Designing a minibinder against a DUF1579 domain-containing protein

The binder covers a methionine-rich surface of strands and loops on its target, a DUF1579 domain-containing protein from the Bacteroidota/Chlorobiota group. It has 88 residues and meets this surface with two helices. All structures and outcomes are computed rather than measured, with each effect resting on how a prediction model scores the interface.

Target sequence: MKKLLITALAIFGLNSMLAQTQEEMMAWQAYMTPGDAHQWLATLDGNWDAEVKMWMDPAAPPTISKATTTNKMIMGGRYQQSIHKGDMGGMPFEGQSITAFDNAKKKYIATWIDNMGTGVLILEGDYNKETKQLIMTGTMVDPMTGKDIQVKEVMTYLSKDKHKFEMFMIQEGQELKTMEIVYTRKK

Starting binder: NYKKQKKYLRKMLRLFKKAIVQIRKRLKASKDKKRRKYLRLAVSVLKRFFRFYAHLFRQVMAADGQADDAEDFLASLDVDLEENDNKD

Co-folded model of the target and the binder:
């Protein structure tokens, strides 16, 4: 009786340790494995024409300019790299974003860098399947004060060949739309 | 090509100046608290863009030996960037 009971408790202890190890392995496997969010980002791979609208006076017509964007999944399909090229009256503009989906946090995370600054804009947010919108928020520095300015970015997925980006500055519950970009897939 | 860059930057600075003037007029005429907050945000953003483009203009003009001409142009726009638009 005692030997059988001691053996049963030892087997139960080992099974509990193995289940705990399997749970940890499954969590790491899920964290490390690209899923539906990464596959969705991959549908945006390729070259895009960008029509950029900027509002100075929100009650007036925007200024319109052109740019190009190249999207590519990198790091084994885990991150979307976006390279943006434009022209500011003969001055080249270059921008880059990395868009991630963190499988542990269940969040989209994006970064932005360009040739007009030295900082990194970091945003995070969620995709809404019903509206087909990725809504991300973050802060950017105001170089004059060294303090953060609130920003919201909305990407609306219109088709496999067309999406719209909108940028808003936020203060005291007010949202000021400053930029809109319509992306149309080349070729 | 400095000539194309100068032309572009002068155009942008004039557009930002015009927008700041128009929004300040609406701000002075508005009594609605929510609309005043929106217009103050708009002026704040425009002042940031104006300062950014003014800096680029100074750089381009200085690179072409025209730093004093840059200051003359910016002064001629007569934009009070120090005005407190946050007053109620």
């Amino acid at each position: 009786m005692k030997k059988l009971l001691i053996t049963a408790l030892a087997i139960f202890g080992l099974n509990s340790m193995l289940a705990q190890t399997q749970e940890e392995m499954m969590a790491w496997q899920a964290y490390m494995t690209p899923g539906d969010a990464h596959q969705w980002l991959a549908t945006l791979d390729g070259n895009w024409d960008a029509e950029v609208k900027m509002w100075m006076d929100p009650a007036a017509p925007p200024t319109i300019s052109k740019a190009t964007t190249t999207n590519k999944m990198i790091m084994g399909g885990r991150y979307q790299q976006s390279i943006h090229k434009g022209d500011m009256g003969g001055m080249p503009f270059e921008g880059q974003s990395i868009t991630a989906f963190d499988n542990a946090k269940k969040k989209y995370i994006a970064t932005w860098i360009d040739n007009m600054g030295t900082g990194v804009l970091i945003l995070e947010g969620d995709y809404n399947k019903e509206t087909k919108q990725l809504i991300m928020t973050g802060t950017m520095v105001d170089p004059m004060t060294g303090k953060d300015i609130q920003v919201k970015e909305v990407m609306t997925y219109l088709s496999k060949d067309k999406h719209k980006f909108e940028m808003f500055m936020i203060q005291e519950g007010q949202e000021l739309k400053t930029m809109e970009i319509v992306y149309t897939r080349k070729k | 090509n400095y000539k194309k860059q100068k032309k572009y930057l002068r155009k942008m600075l004039r557009l930002f100046k015009k927008a700041i003037v128009q929004i300040r007029k609406r701000l002075k005429a508005s009594k609605d608290k929510k609309r005043r907050k929106y217009l103050r945000l708009a002026v704040s953003v425009l002042k940031r863009f104006f300062r950014f483009y003014a800096h680029l203009f100074r750089q381009v003009m200085a690179a072409d030996g025209q730093a004093d001409d840059a200051e003359d142009f910016l002064a001629s726009l007569d934009v009070d960037l120090e005005e407190n638009d946050n007053k109620d």

Each trial alters the working design, the best so far. Changed positions always belong to the binder, and the residues they touch belong to the target.

Trial 1. What happens with Q to Y at position 22 and R to I at position 48? Q22 in helix 1 grazes D57, and R48 in helix 2 lies against D142 and I149.

Result: Predicted affinity decreases sharply. The binder cannot be placed reliably, so no contacts explain the loss.

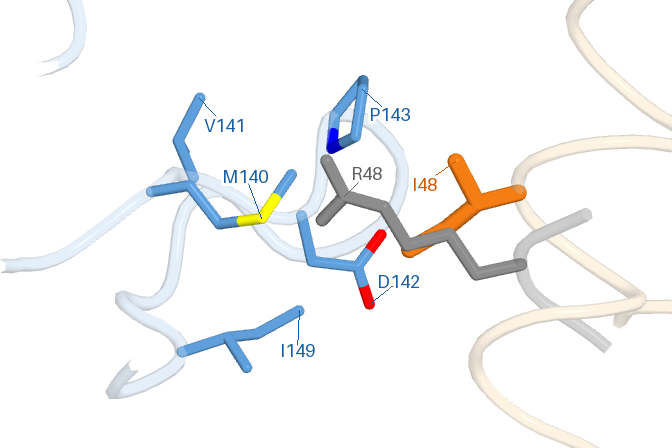
R to I at position 48, old side chain gray and new orange, with target residues including D142 and I149 in blue. Throughout, dashed lines are the polar contacts of just the one model drawn; the description keeps to bonds found in a majority of the models.

Trial 2. What follows from K to E at position 4, R to M at position 40 and L to F at position 46? K4 in helix 1 meets G89, while in helix 2, R40 brushes E172 and L46 rests on M56.

Result: A large predicted loss, with no dependable binding geometry. Charge reversal or crowding at M56 could contribute.

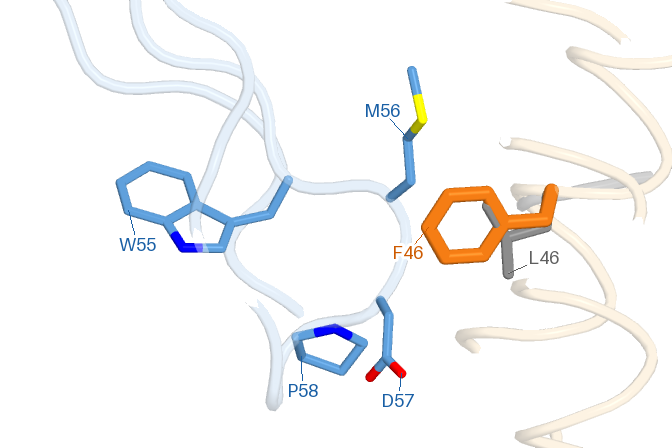
L to F at position 46, overlaid on the earlier pose beside target W55, M56, D57 and P58.

Trial 3. How does the design respond to Y to H at position 8 and A to H at position 19? Both are in helix 1, where Y8 covers M88, G89 and M91, and A19 meets M56 and D57.

Result: The modelled interaction gets much weaker, and the pose is uncertain. Polar histidines may suit these methionine patches poorly.

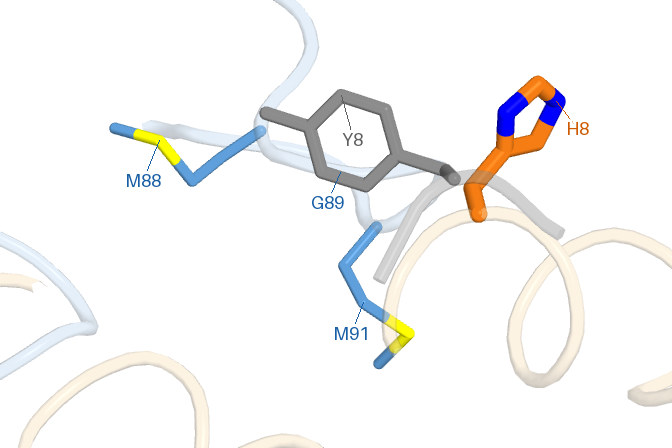
Y to H at position 8, with target M88, G89 and M91.

Trial 4. What about Y to L at position 38 and R to I at position 51, both in helix 2? Y38 touches P58, Q174 and L176, and R51 touches M144.

Result: Predicted affinity is about level, and neither change is kept. L38 loses P58 but retains its other partners, and I51 still meets M144, suggesting that nonpolar packing suffices here.

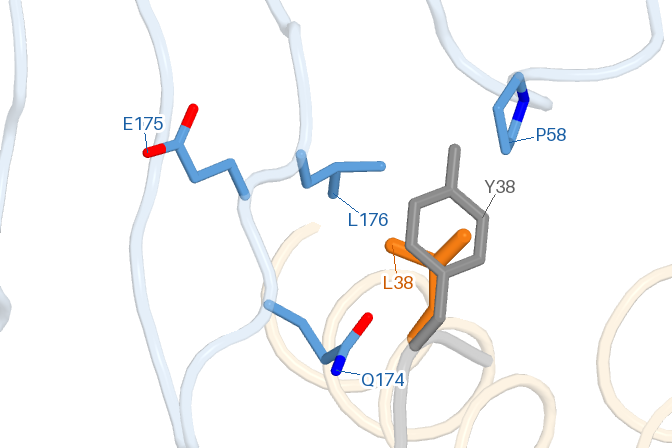
Y to L at position 38, with target P58, Q174 and L176.

Trial 5. What comes of Y to M at position 8 and Y to I at position 53? The tyrosines reach M88 from different helices, and Y8 also meets G89 and M91.

Result: The variant is far inferior by the score and has no reliable placement. Aromatic rings may matter around M88.

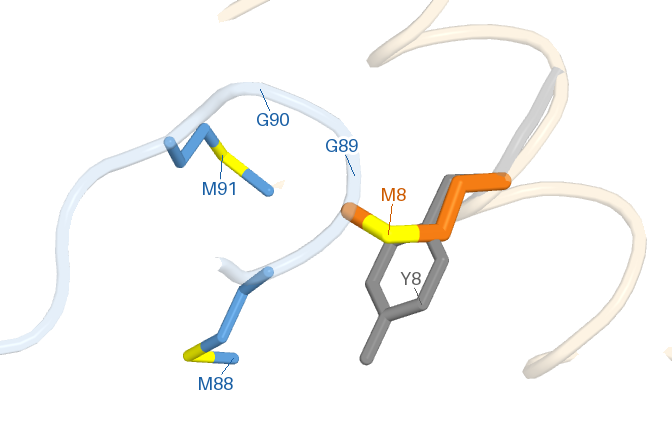
Y to M at position 8, overlaid on the earlier pose beside target M88 through M91.

Trial 6. How do L to P at position 41, L to Y at position 46 and V to A at position 60 fare? L41 nestles among M169, I170, Q171, Q174 and L176 on the target's strands. L46 meets M56, and V60 grazes M91.

Result: Predicted affinity is much lower, with no trustworthy pose. Proline may disrupt helix 2, although its effect is not isolated.

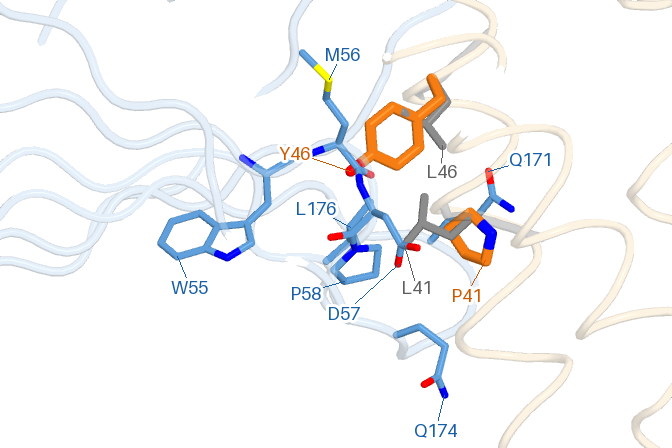
L to P at position 41 and L to Y at position 46, overlaid on the earlier pose near target M56, Q171 and L176.

Trial 7. What happens with L to A at position 15, K to Y at position 34 and L to W at position 41? L15 in helix 1 touches M56, K34 in helix 2 brushes Q174, and L41 sits on the strands around M169.

Result: The predicted loss is large and the binder's placement unresolved. Tryptophan may be too bulky, and alanine offers M56 less surface.

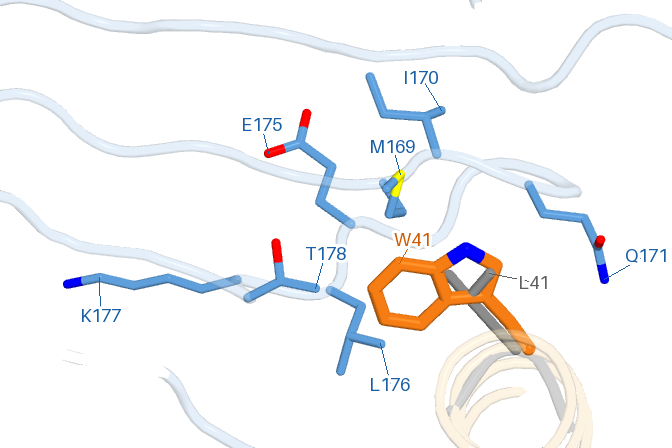
L to W at position 41, overlaid on the earlier pose near target M169, Q171 and L176.

Trial 8. What is the effect of L to Y at position 41 and L to R at position 46? These leucines contact the strands around M169 and the loop residue M56, respectively.

Result: Predicted affinity decreases. Y41 hydrogen-bonds to the I170 backbone and R46 to the W55 and M56 backbones, while binder K37 gains a salt bridge with E172. However, Y41 no longer reaches Q174, and binder Y38 loses P58 and Q174. The new polar bonds apparently do not repay the disturbed packing.

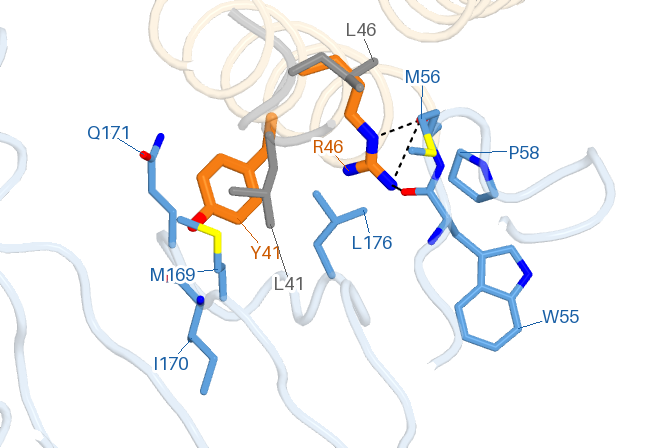
L to Y at position 41 and L to R at position 46, with target W55, M56, I170 and L176.

Trial 9. What about L to F at position 15, L to Y at position 41 and F to L at position 52? L15 meets M56, L41 the strands around M169, and F52 in helix 2 the loop residue M116.

Result: The modelled interaction gets far weaker, leaving no credible pose. Y41 again accompanies a loss, but the other changes may share responsibility.

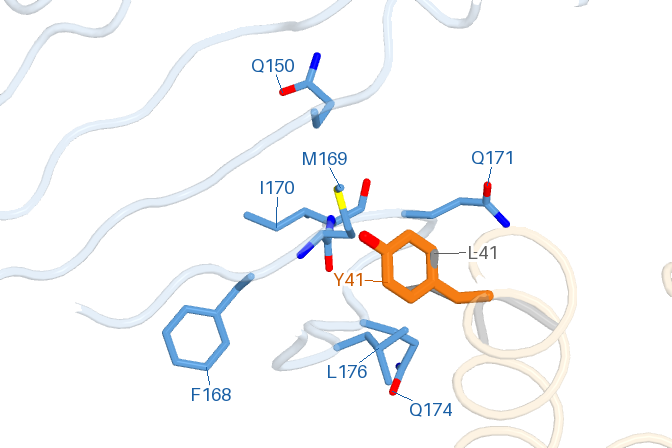
L to Y at position 41, overlaid on the earlier pose near target M169, I170, Q171 and L176.

Trial 10. What follows from Q to M at position 5 and Y to F at position 8? Q5 in helix 1 lies against G90 and M91, and Y8 against M88, G89 and M91.

Result: Predicted affinity is far lower, and the geometry is uncertain. Both changes remove polar groups, so the glutamine amide, the tyrosine hydroxyl or both may matter.

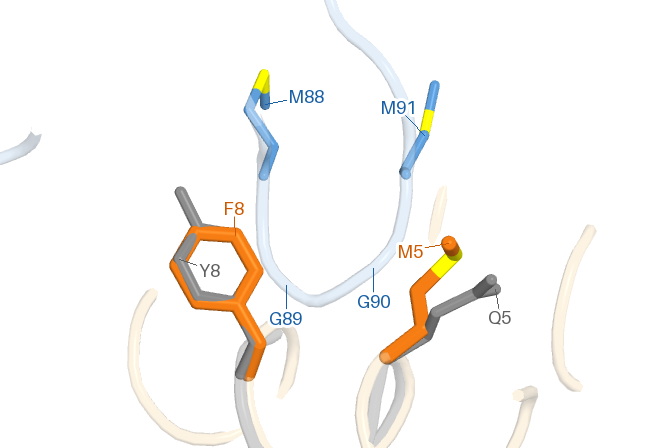
Q to M at position 5 and Y to F at position 8, with target M88 through M91.

Trial 11. How do K to R at position 4, R to M at position 48 and H to G at position 55 fare? K4 touches G89, R48 touches D142 and I149, and H55 in helix 2 has no lasting partner.

Result: Predicted affinity increases, and all three changes enter the working design. R4 adds a salt bridge with D87, M48 adds packing against M140, and binder L56 now reaches M116. Any of these could contribute.

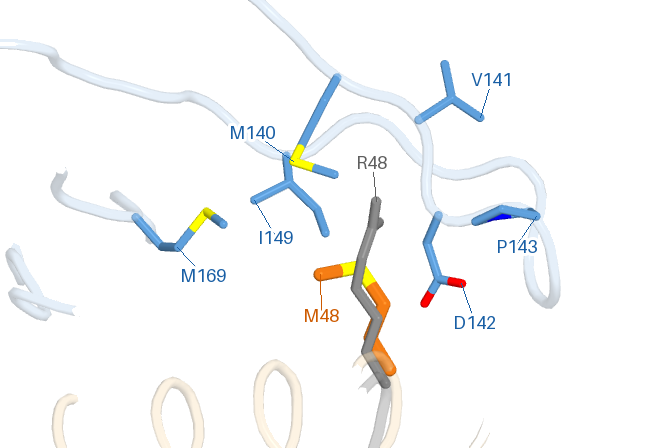
R to M at position 48, with target M140, D142 and I149.

Trial 12. What comes of K to G at position 34 and L to A at position 46? K34 skims Q174, and L46 rests against M56.

Result: This variant is superior by the score and becomes the working design. G34 still skims Q174, A46 only grazes M56, and the contacts gained include binder A42 against P58. A smaller residue at 46 may let the binder settle against this loop, consistent with the losses in variants carrying F, Y or R there.

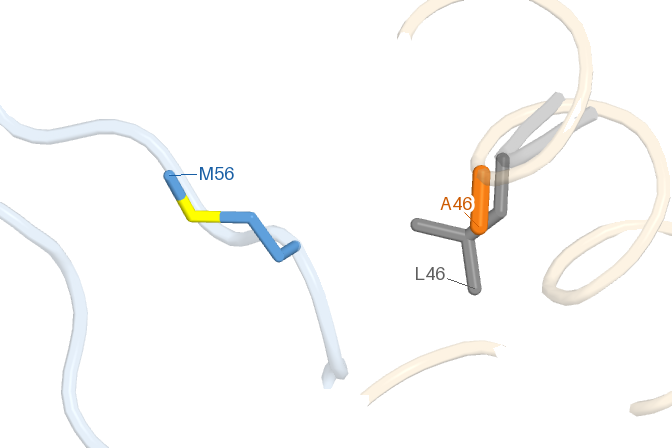
L to A at position 46, with target M56.

Trial 13. What happens with A to V at position 42, V to N at position 45 and F to M at position 52? Along helix 2, A42 meets P58 and L176, V45 meets M169 and L176, and F52 meets M116.

Result: A predicted loss. The new residues keep those partners and binder Q5 gains a hydrogen bond to the G90 backbone, but binder A19 loses D57 and binder M48 loses I149. Extra bulk at 42 or a polar amide on a nonpolar patch may shift the fit.

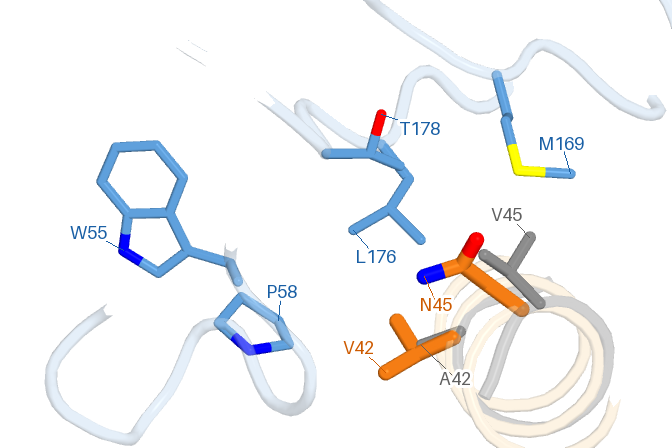
V to N at position 45 and A to V at position 42, with target P58, M169 and L176.

Trial 14. What about L to K at position 15, R to K at position 40 and Y to F at position 53? L15 touches M56, R40 now has no consistent partner, and Y53 touches M88.

Result: Predicted affinity is essentially unchanged, and the working design stays. K15 meets M56 and T63, K40 remains free, and F53 keeps M88, suggesting that the hydroxyl at 53 is dispensable.

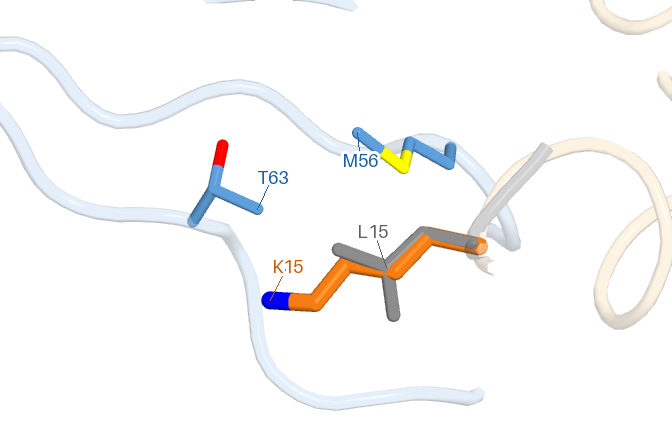
L to K at position 15, with target M56 and T63.

Trial 15. What is the effect of L to M at position 15, G to K at position 34 and F to S at position 49? L15 rests on M56, while G34 and F49 in helix 2 lightly touch Q174 and M169, respectively.

Result: The variant is comparable by the score and is not kept. M15 reaches M56 and T63, K34 brushes Q174, and S49 has no stable contact. Tolerance of lysine at 34 hints that A46 mattered more in trial 12.

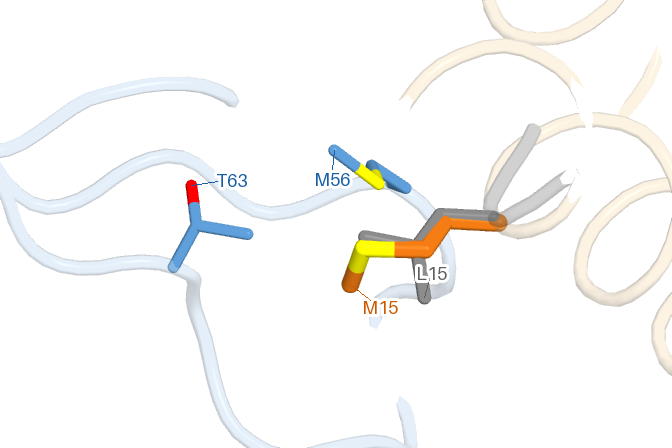
L to M at position 15, with target M56 and T63.

Trial 16. How does the design respond to R to K at position 4 and M to R at position 48? R4 pairs with D87 and touches G89, and M48 lies against D142 and I149.

Result: The modelled interaction holds about steady, so the working design stands. K4 touches G89 and G90 without the salt bridge, while R48 meets M140 and hydrogen-bonds to the V141 backbone. These reversals make little difference, leaving the source of the gain in trial 11 unsettled.

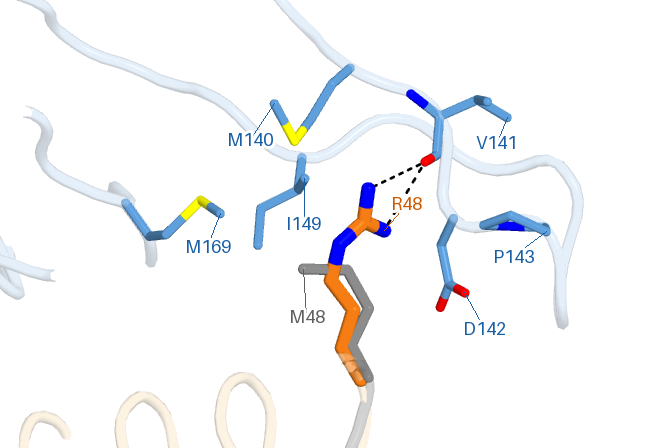
M to R at position 48, with target M140, V141, D142 and I149.

The best design overall comes from trial 12, with far higher predicted affinity than the start. It carries R4, M48 and G55 from trial 11, plus G34 and A46.

Final binder: NYKRQKKYLRKMLRLFKKAIVQIRKRLKASKDKGRRKYLRLAVSVAKMFFRFYAGLFRQVMAADGQADDAEDFLASLDVDLEENDNKD

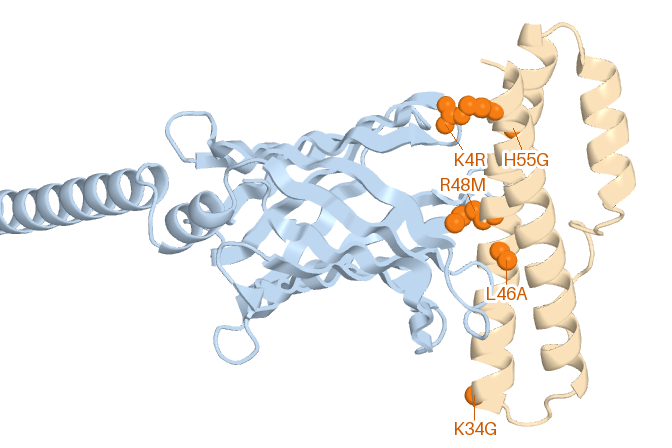
The final complex, with the target pale blue, the binder pale orange and side chains that differ from the start as orange spheres.

The predictions favor nonpolar packing on this target's methionines, bordered by polar contacts, though grouped changes make each preference an inference. On helix 1, they favor keeping Q5 and Y8 against the target's M88 to M91 stretch. Binder M12, L15, F16 and A19 surround target M56, and binder R26 pairs with target D57. On helix 2, they favor leucine at 41 and valine at 45 against target M169 and L176, small residues at 42 and 46, and aromatic rings at 52 and 53 facing target M116 and M88.

Predicted affinity tolerates K or R at binder position 4, L, M or K at 15, and M or R at 48, with some latitude at 38 and 51. The predictions argue against replacing Y8, putting proline or large rings at 41, adding bulk at 46, or making 45 polar.